Mutation-by-mutation notes on a minibinder for a DUF5655 domain-containing protein

The target is a DUF5655 domain-containing protein, and the binder is an 83-residue minibinder.

Target sequence: MLKIPKVFHADRRSAGAATDAAITHHATQMLRRVARDLRLRSGEHEIVTEPARRNRGCRVTLRTPALMLEVADSPTRRKVAVSFRTRRGRSDLSGGGDNAVSLEQLSSREGYDALLGGLRLAGGLDGESR

Starting binder sequence: MEELEKEFFSQANPKERRIFNKTLREYRKHLAKASSSNAEFVFQIFVQALREAAEKKFSKKLKKIVERVEKQLRKELEEALNQ

Co-folded model of the target and the binder:
């Protein structure tokens, strides 16, 4: 399971560069932990950081050819959201539909274990696919 | 659900059978441990895994069977959550 940093639950009055940097740092560490727990090889994945912009918060994404796990800030909601997408056919990596992962699920053993189990199968990371 | 599994197996090669069985076994294992608040998440992640297998690992003839499996799993989940 993952420890959820307090800045992800921020109910603060403002967003700023220091908050964006903290979210980016913790999101990167969280996704590095997920990559280790999925046993992803160095050539199998990337972690991509997108800085905050006028119309959206910062985001950090773990990507493989088959899946994406995104940690994204919503400054207007004062909330960090986690979502996953899997490839649906060859034409669309978006996966369709809303695949939200709550912070509570990430911090629970059962929720985190289910996430890892599903991502291993969807991403082709089990013994049948490697 | 048993009829759909038999139908899948009648048309699937050994690798396709193993992938299908493993995905359903993992789904049922995690669903059995899930609270009602987590059950929808477990359904979504493992149905996505089944869809990926159908796109990349299964022959085209099995795709319709997989779609029917997904609908049956949704029905079973909704029945369990309502009772």
């Amino acid at each position: 399971m993952l420890k959820i940093p307090k800045v992800f639950h921020a109910d603060r009055r403002s967003a700023g560069a220091a908050t964006d940097a903290a979210i980016t740092h913790h999101a990167t560490q969280m996704l590095r932990r997920v990559a280790r727990d999925l046993r992803l090889r160095s050539g199998e994945h990337e972690i991509v950081t997108e800085p905050a912009r006028r119309n959206r918060g910062c985001r950090v994404t773990l990507r493989t050819p088959a899946l994406m796990l995104e940690v994204a800030d919503s400054p207007t909601r004062r909330k960090v959201a986690v979502s996953f997408r899997t490839r649906r056919g060859r034409s669309d990596l978006s996966g369709g539909g809303d695949n939200a992962v709550s912070l509570e699920q990430l911090s629970s053993r059962e929720g985190y274990d289910a996430l890892l189990g599903g991502l291993r199968l969807a991403g082709g990371l089990d013994g049948e696919s490697r | 659900m048993e009829e759909l599994e038999k139908e899948f197996f009648s048309q699937a090669n050994p690798k396709e059978r193993r992938i299908f069985n493993k995905t359903l076994r993992e789904y049922r294992k995690h669903l059995a441990k899930a609270s009602s608040s987590n059950a929808e998440f477990v359904f979504q992640i493992f149905v996505q895994a089944l869809r990926e297998a159908a796109e990349k690992k299964f022959s085209k003839k099995l795709k319709k069977i997989v779609e029917r499996v997904e609908k049956q799993l949704r029905k079973e989940l909704e029945e369990a959550l309502n009772q």

Every structure and every outcome below is computed, coming from a structure prediction model's view of the interface, and nothing here has been confirmed by experiment.

Trial 1 combines I45L, E52R and K57H, all on the binder's helix 3. In simulations of the complex, this variant is predicted to bind more favorably than the parent sequence, by a clear margin. Leu45 stays in the greasy area Ile45 used, against the target's Phe84 and Gly118, and adds Leu115 while giving up Leu119. Glu52 rested on Thr86 and Ala122; Arg52 covers Ala122, Gly123 and Gly124 and hydrogen-bonds to the backbone of Ser129 and Arg130. Lys57 made little contact, whereas His57 hydrogen-bonds to the backbone of Ser129. The gain probably reflects the new polar contacts with the target's tail, though the three mutations can't be separated. All three are carried forward.

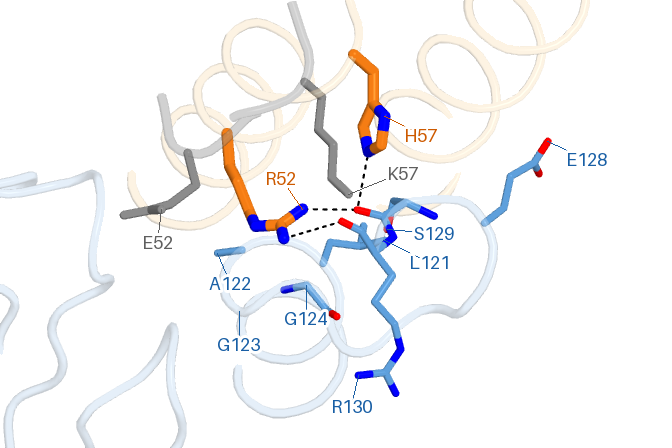
Close-up of E52R and K57H near target residues Leu121 to Gly124 and Glu128 to Arg130, with the old side chains in gray, the new ones in orange and the target's residues in blue. Throughout, dashed lines are the polar contacts of just the one model drawn; the text counts only contacts that most of the models share.

Trial 2 puts R18Y, E26L and H30V on helix 2. Quick pass on the trio: it seems to hurt predicted binding, and badly. In the parent sequence, Arg18 forms a salt bridge with the target's Glu128, Glu26 lies against Leu121, and His30 sits on Asp113 and Ala114. The model doesn't settle on a reliable placement for the variant, so there are no new contacts to interpret. Losing the Arg18 charge pair is one plausible contributor, but nothing isolates it. The parent sequence stays.

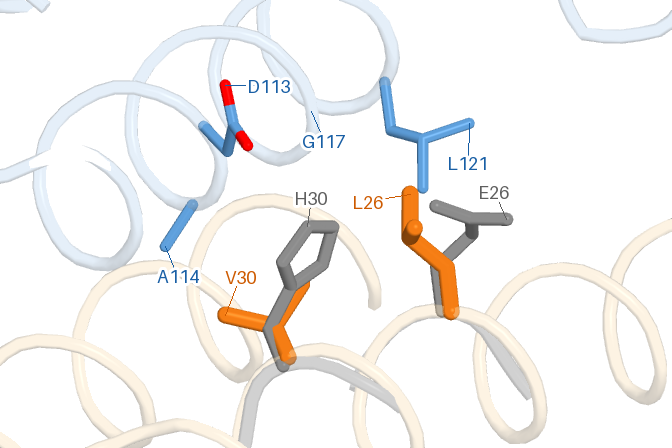
Close-up of H30V and E26L, with the variant laid onto the earlier design's pose, near target residues Asp113, Ala114, Gly117 and Leu121.

Trial 3 pairs H30L on helix 2 with E55W on helix 3. Compared with the parent sequence, the pair produces much looser predicted binding. Leu30 leaves Asp113 and Ala114 and touches Gly117 instead, while Trp55 still rests on the target's Arg88, as Glu55 did. The whole pose shifts, and Lys22 swaps its salt bridge with Asp126 for one with Glu128. A likely factor is that an aliphatic side chain is a poor match for the charged Asp113, but E55W may share the blame. Neither mutation is kept.

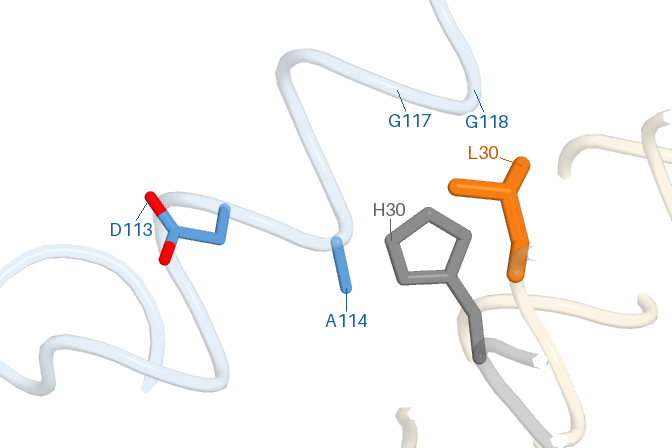
Close-up of H30L near target residues Asp113, Ala114, Gly117 and Gly118.

Trial 4 makes F46V, R51K and K56R, all on helix 3. The variant is likely to bind the target far less avidly than the parent sequence. Phe46 is the big contact here, filling space against the target's Gly117, Gly118 and Leu121. Arg51 has no steady contact, and Lys56 only grazes Arg130. The variant's placement is again unreliable, so its own contacts can't be read. My inference is that valine is too small to replace the phenyl ring, since the other two swaps preserve charge. The parent sequence is unchanged.

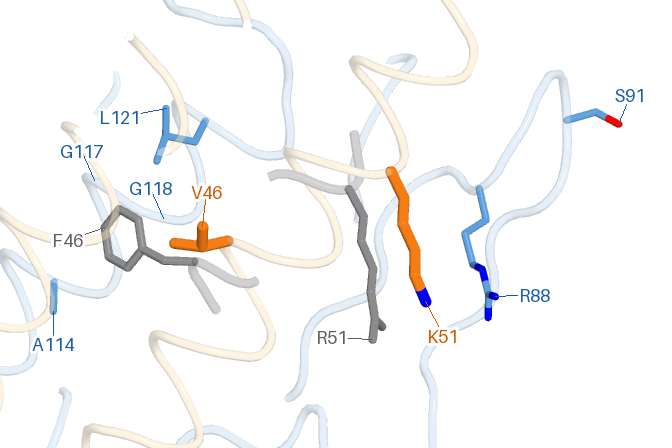
Close-up of F46V and R51K near target residues Arg88, Ser91, Ala114, Gly117, Gly118 and Leu121.

Trial 5 brings in E26S on helix 2 with L45M and R52K on helix 3. Once these are introduced, the predicted interaction between binder and target weakens severely. Ser26 still touches Leu121, and Met45 keeps Phe84 and Gly118 but loses Leu115. Residue 52 changes most: the arginine's spread over Ala122, Gly123 and Gly124 and its hydrogen bonds to the tail shrink to one hydrogen bond with the backbone of Ala122. Lysine keeps the charge but has fewer hydrogen-bonding groups, which may be part of the problem. The trio is dropped.

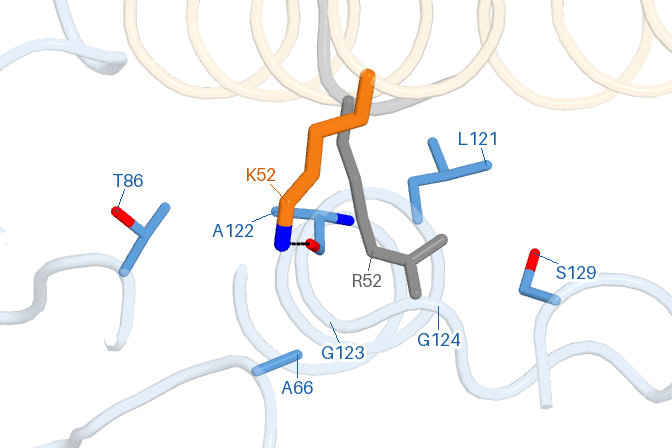
Close-up of R52K near target residues Ala66, Thr86, Leu121 to Gly124 and Ser129.

Trial 6 changes the start of helix 3 with S37E, N38M and Q44N. In simulations of the complex, this variant is predicted to bind more favorably than the parent sequence, again by a clear margin. Ser37 had no steady contact; the side chain of Glu37 hydrogen-bonds to the target's Ser102, including its backbone, and lies against Gln105. Asn38 gives up a hydrogen bond to Gln105, but Met38 covers Val101, Gln105, Leu106 and Gly111. Asn44 trades Gln44's contact with Leu93 for a hydrogen bond to Asn99. The added contact at 37 and 38 probably helps, though the credit can't be divided. All three mutations join the parent sequence.

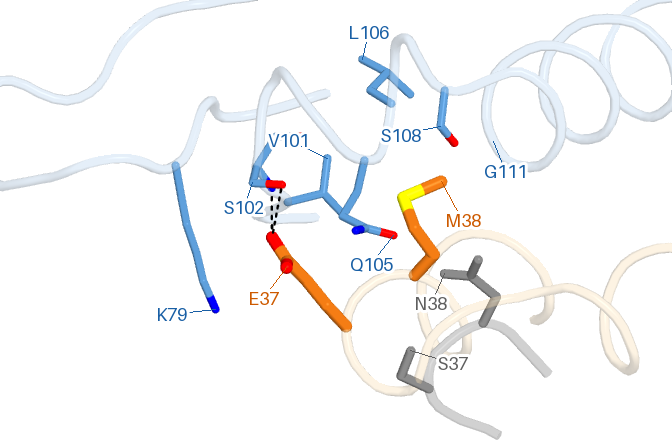
Close-up of N38M and S37E near target residues Lys79, Val101, Ser102, Gln105, Leu106, Ser108 and Gly111.

Trial 7 tests E26N and K33E on helix 2. Quick pass on the pair: it seems binding-neutral in the predictions. Asn26 lies against Leu121 just as Glu26 did, and Glu33 stays beside the target's Glu110 despite reversing lysine's charge. The preserved contacts fit a flat result, and suggest that neither charge matters much, unless one effect hides another. With no gain, the parent sequence keeps Glu26 and Lys33.

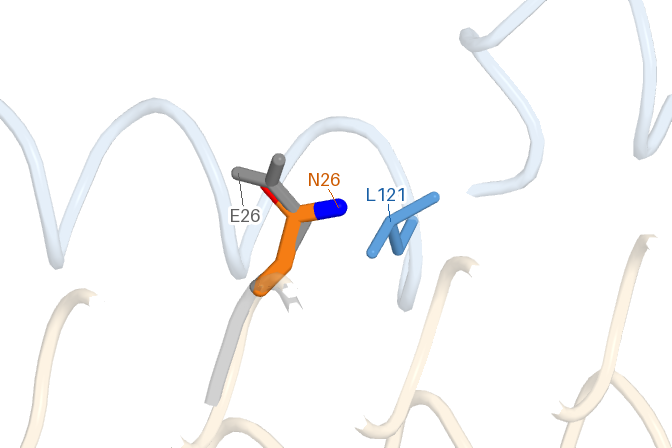
Close-up of E26N near target residue Leu121.

Trial 8 combines E37D, A49N and R52Q on helix 3. Compared with the parent sequence, the trio produces looser predicted binding. Asp37 loses the hydrogen bonds to Ser102 and only brushes Gln105. Asn49 sits on Gly118 and Leu121, where Ala49 met Leu121 and Ala122. Gln52 turns to Thr86 and leaves Ala122, the glycines beside it and the tail. The pose also shifts, breaking the salt bridges of Arg18 and Lys22. One reasonable guess is that asparagine is too bulky and polar for the spot alanine occupies, but three changes are tangled here. None is adopted.

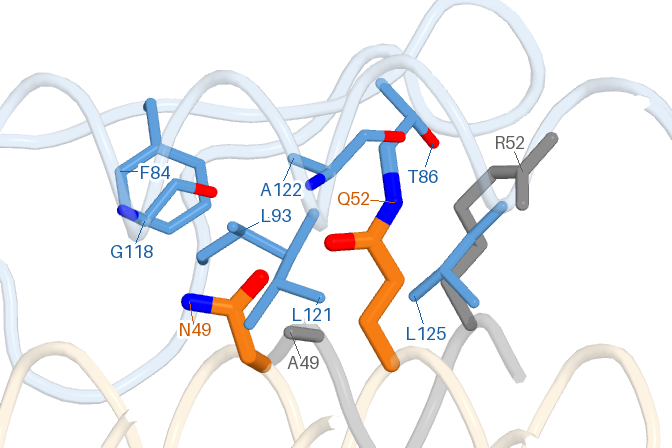
Close-up of R52Q and A49N near target residues Phe84, Thr86, Leu93, Gly118, Leu121, Ala122 and Leu125.

Trial 9 makes E37P and R52K, both on helix 3. The variant is likely to bind the target far less avidly than the parent sequence. Pro37 loses the glutamate's hydrogen bonds to Ser102 and has only slight contact with Gln105. Lys52 keeps Ala122 but loses Gly123, Gly124 and the hydrogen bond to the backbone of Ser129. Nearby, the binder's Ser35 loses its hydrogen bond to Gln105. Proline has no acidic group to replace the one it removes, which may explain part of the drop; R52K is a suspect too. The parent sequence stands.

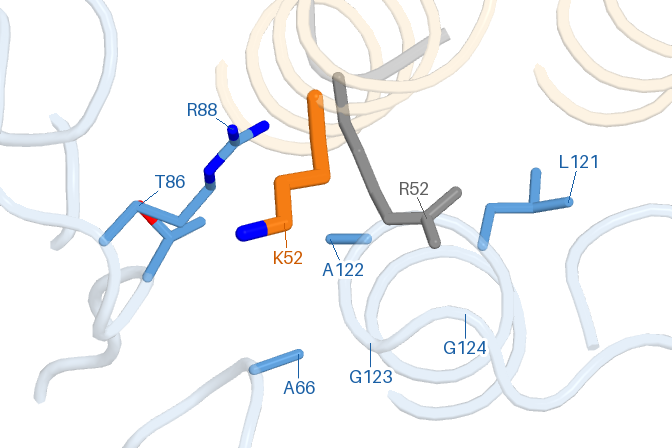
Close-up of R52K near target residues Ala66, Thr86, Arg88 and Leu121 to Gly124.

Trial 10 joins S35A, in the loop before helix 3, with F46V and E55H. Once they are introduced, the predicted interaction with the target weakens severely. Ala35 can't make the side-chain hydrogen bond Ser35 had with Gln105. Val46 loses steady contact with Gly117, Gly118 and Leu121, and His55 loses the salt bridge Glu55 made with Arg88. The shrunken side chain at 46 is the likeliest large loss, since valine fills much less space than phenylalanine, but the trial doesn't isolate it. The mutations are set aside.

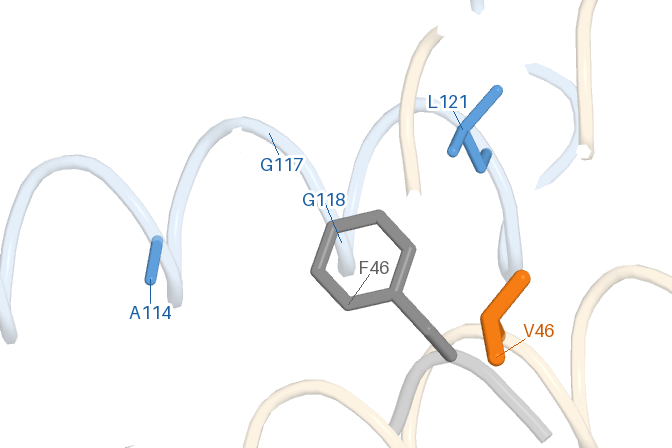
Close-up of F46V near target residues Ala114, Gly117, Gly118 and Leu121.

Trial 11 pairs A49E with R52S on helix 3. In simulations of the complex, this variant is predicted to bind far less favorably than the parent sequence. Glu49 still touches Leu121 and Ala122 and even adds Phe84. Ser52 only grazes Thr86 and Arg88, dropping the arginine's contacts with Ala122, Gly123, Gly124 and Ser129. A plausible reading is that a charged group is costly among the hydrophobic neighbors of position 49, with the short serine perhaps adding to the loss. Ala49 and Arg52 remain.

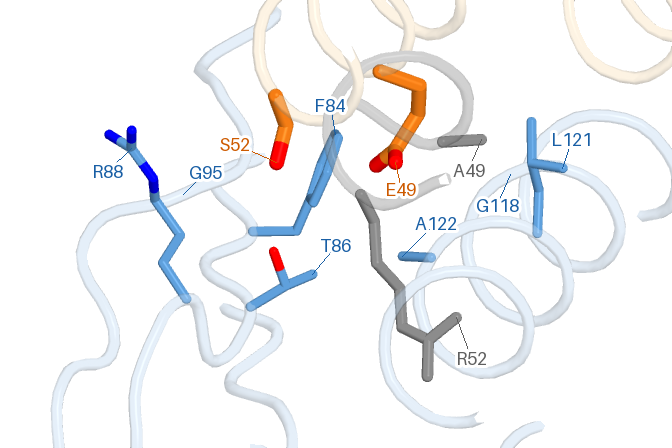
Close-up of A49E and R52S near target residues Phe84, Thr86, Arg88, Gly95, Gly118, Leu121 and Ala122.

Trial 12 tries S35N in the loop and E55Q on helix 3. Quick pass on the pair: it seems binding-neutral in the predictions. Asn35 keeps the hydrogen bond to Gln105. Gln55 is uncharged, so the salt bridge to the target's Arg88 is gone and only a light touch remains. That suggests the Glu55 charge pair adds little, unless S35N makes up for its loss. The parent sequence carries on without either mutation.

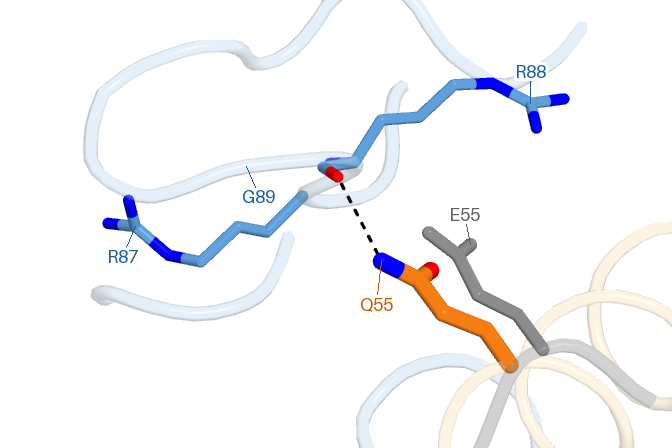
Close-up of E55Q near target residues Arg87, Arg88 and Gly89.

Trial 13 introduces E37F, E40T and L45F on helix 3. Compared with the parent sequence, the trio produces much looser predicted binding. Phe37 keeps Gln105 but loses Ser102, and Thr40 has no steady contact. Phe45 covers everything Leu45 did and adds Asn99, yet the pose shifts and both salt bridges from helix 2, Arg18 to Glu128 and Lys22 to Asp126, disappear. The ring at 45 may simply be too large for the space leucine fills, though that remains a guess with three changes at once. The parent sequence is retained.

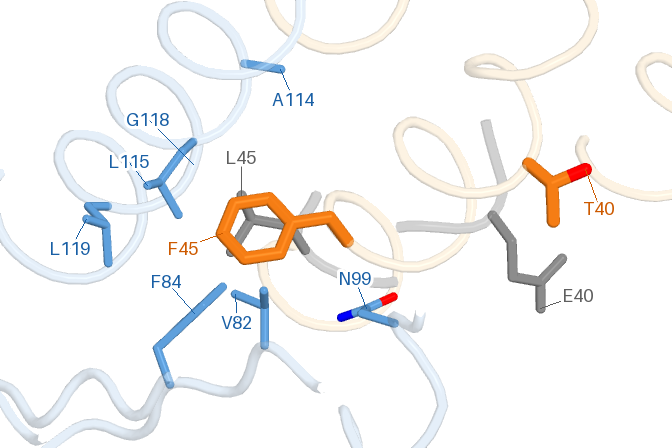
Close-up of L45F and E40T near target residues Val82, Phe84, Asn99, Ala114, Leu115, Gly118 and Leu119.

Trial 14 combines K22Y on helix 2 with E37D and F46I on helix 3. The variant is likely to bind the target far less avidly than the parent sequence. Tyr22 replaces the salt bridge to Asp126 with a hydrogen bond and gains Leu121. Asp37 loses steady contact altogether, and Ile46 only skims Leu121, leaving Gly117 and Gly118 uncovered. Isoleucine is greasy but smaller than phenylalanine, which probably matters here, alongside the other two changes. All three are discarded.

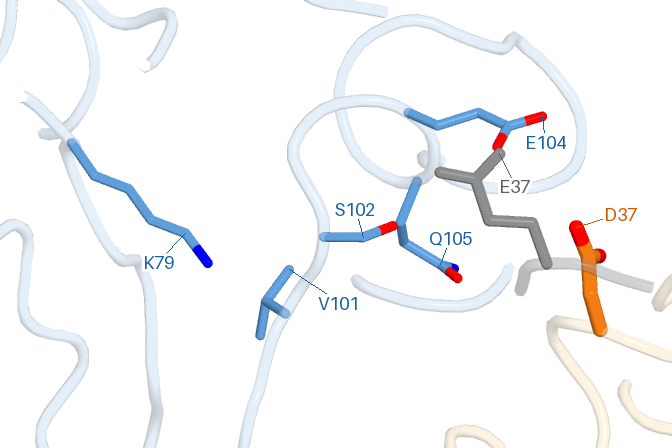
Close-up of E37D near target residues Lys79, Val101, Ser102, Glu104 and Gln105.

Trial 15 makes I19L on helix 2 and E40K on helix 3. Once they are introduced, the predicted interaction with the target plainly strengthens. Ile19 had no steady contact, while Leu19 rests on Glu128 and Ser129. Glu40 only grazed Asn99, and Lys40 touches nothing steadily. Elsewhere, Glu37 gains a hydrogen bond to Gln105 and Gln48 gains one to Thr86. The new leucine contact is the more visible explanation, but the pair was never split. Both mutations enter the parent sequence.

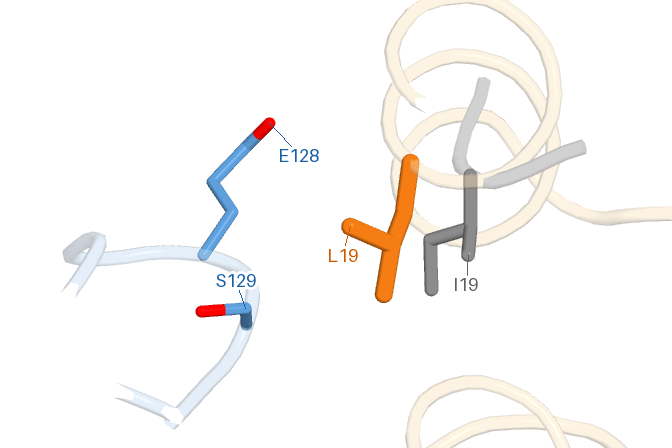
Close-up of I19L near target residues Glu128 and Ser129.

Trial 16 joins F41L, R52E and E55G on helix 3. In simulations of the complex, this variant is predicted to bind about as favorably as the parent sequence. Leu41 keeps Phe84, Asn99 and Val101, swapping Leu115 for Val82. Glu52 gives up Gly123, Gly124 and the tail but hydrogen-bonds to Thr86 and to the backbone of Arg87, Arg88 and Gly89. Gly55 changes little, as Glu55 had no steady contact. The glutamate's new set of contacts may offset what the arginine's removal costs. With no improvement, the parent sequence stays.

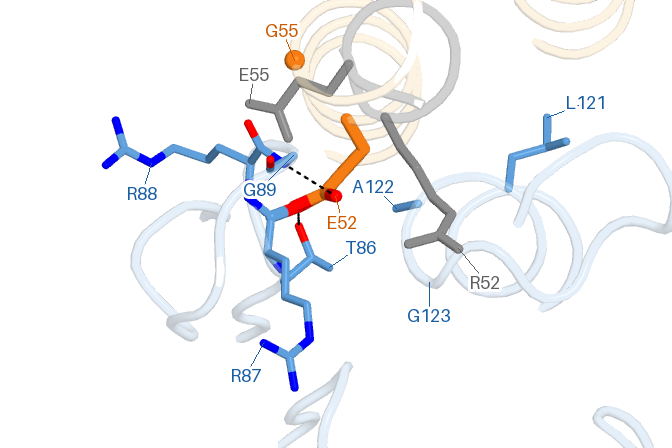
Close-up of R52E and E55G near target residues Thr86 to Gly89 and Leu121 to Gly123.

Trial 17 combines K22H and T23I on helix 2 with Q48W on helix 3. Quick pass on the trio: it seems to hurt predicted binding. Trp48 spreads over Leu67, Phe84, Arg85, Leu93, Leu119 and Ala122, and Ile23 gains Leu121. Against that, His22 loses the salt bridge to Asp126, Arg18 loses its salt bridge to Glu128, and Gln48's hydrogen bond to Thr86 is gone. The extra greasy contact apparently doesn't repay the lost polar and charged ones. The parent sequence is untouched.

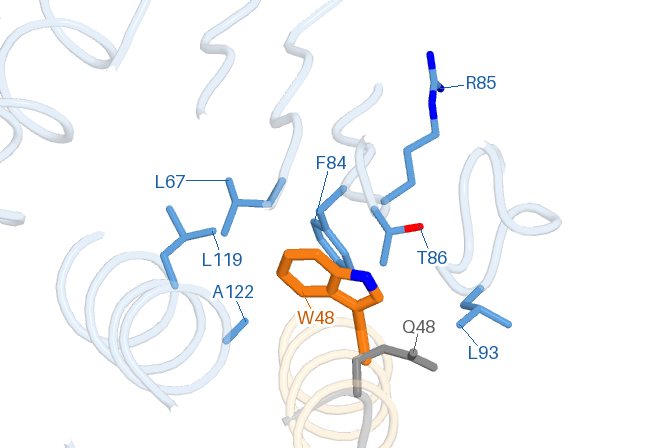
Close-up of Q48W near target residues Leu67, Phe84, Arg85, Thr86, Leu93, Leu119 and Ala122.

Trial 18 sets E37D, F41L and Q48E together on helix 3. Compared with the parent sequence, the trio produces equivalent predicted binding. Asp37 swaps the glutamate's hydrogen bonds for a salt bridge with the target's Lys79. Leu41 again keeps Phe84, Asn99 and Val101. Glu48 retains Thr86, Gly95 and Gly96 and adds a salt bridge with Arg88. These new charge pairs may balance the contacts given up. Nothing is carried forward.

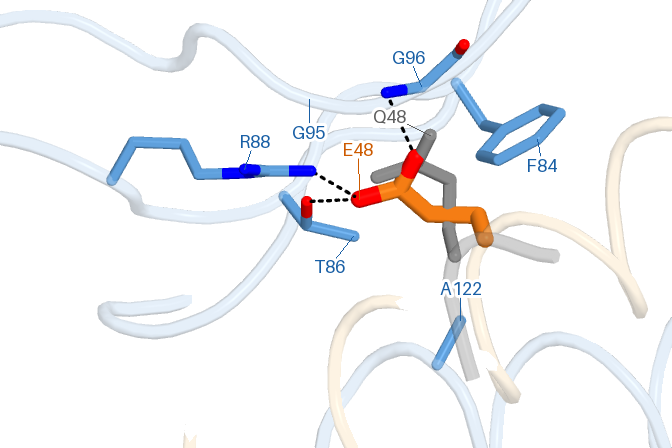
Close-up of Q48E near target residues Phe84, Thr86, Arg88, Gly95, Gly96 and Ala122.

Trial 19 makes F41S and Q48S on helix 3. The variant is likely to bind the target less avidly than the parent sequence. Ser41 hydrogen-bonds to Gln105 and the backbone of Ala100 but abandons Phe84, Asn99, Val101 and Leu115. Ser48 touches only Phe84, losing Thr86 and both glycines, Gly95 and Gly96. A small polar serine probably can't fill the hydrophobic space the phenylalanine held, though Q48S may add to the loss. Neither mutation is kept.

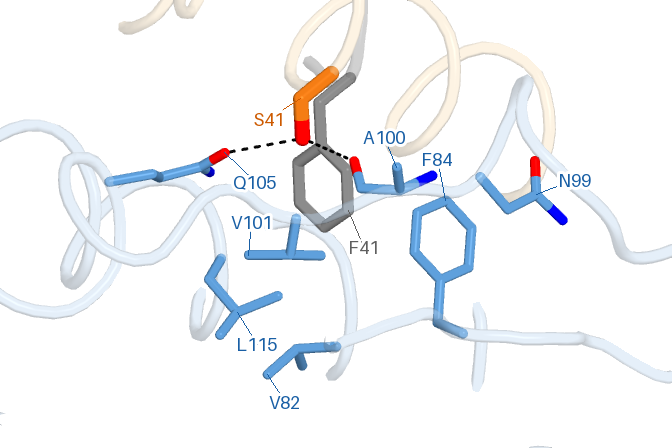
Close-up of F41S near target residues Val82, Phe84, Asn99, Ala100, Val101, Gln105 and Leu115.

The best design overall is therefore the one from trial 15, with I19L, S37E, N38M, E40K, Q44N, I45L, E52R and K57H relative to the start. It is predicted to bind far better than the starting binder.

Final binder sequence: MEELEKEFFSQANPKERRLFNKTLREYRKHLAKASSEMAKFVFNLFVQALRRAAEKHFSKKLKKIVERVEKQLRKELEEALNQ

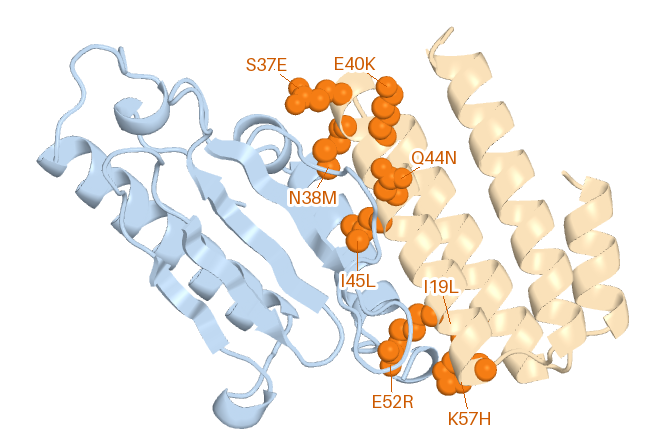
The whole final complex, with the target in pale blue, the binder in pale orange and the side chains that differ from the start as orange spheres.

So what does this target want from a binder? The predictions favor a greasy stripe on helix 3, set against the target's Phe84, Leu115, Gly118 and Leu121. Position 46 wants phenylalanine: every variant with valine or isoleucine there is predicted to fall badly, always with other mutations present. Position 41 accepts phenylalanine or leucine, while serine appears only in a losing pair. Leucine at 45 is the safest choice, since methionine and phenylalanine both appear only in poor combinations. Keep 49 small; asparagine and glutamate both coincide with losses, though Arg52 changed each time too.

Around that stripe, the predictions also reward polar and charged contacts. Arg18 and Lys22 on helix 2 face the target's acidic Glu128 and Asp126, and variants that replace either one do worse. His30 also looks worth keeping over valine or leucine. At 52, arginine is favored for its reach to the tail; lysine, glutamine and serine sit in losing variants, while glutamate holds even in one combination. Glutamate suits 37, where proline and phenylalanine look poor and aspartate depends on its company. At 48, glutamine or glutamate fits better than tryptophan or serine. Leu19, Met38 and His57 all arrived with predicted gains, but none was tested alone.

A few swaps look tolerated: asparagine at 26, glutamate at 33, and glutamine or glycine at 55. Other choices at 26 and 55 appear in losing groups, so that freedom has limits. What the predictions advise against is shrinking the greasy anchors, crowding position 49, or trading the helix 2 charge pairs for more hydrophobic surface. Since these mutations were tested in groups, single-mutation checks would be the natural next step before leaning on any one of them.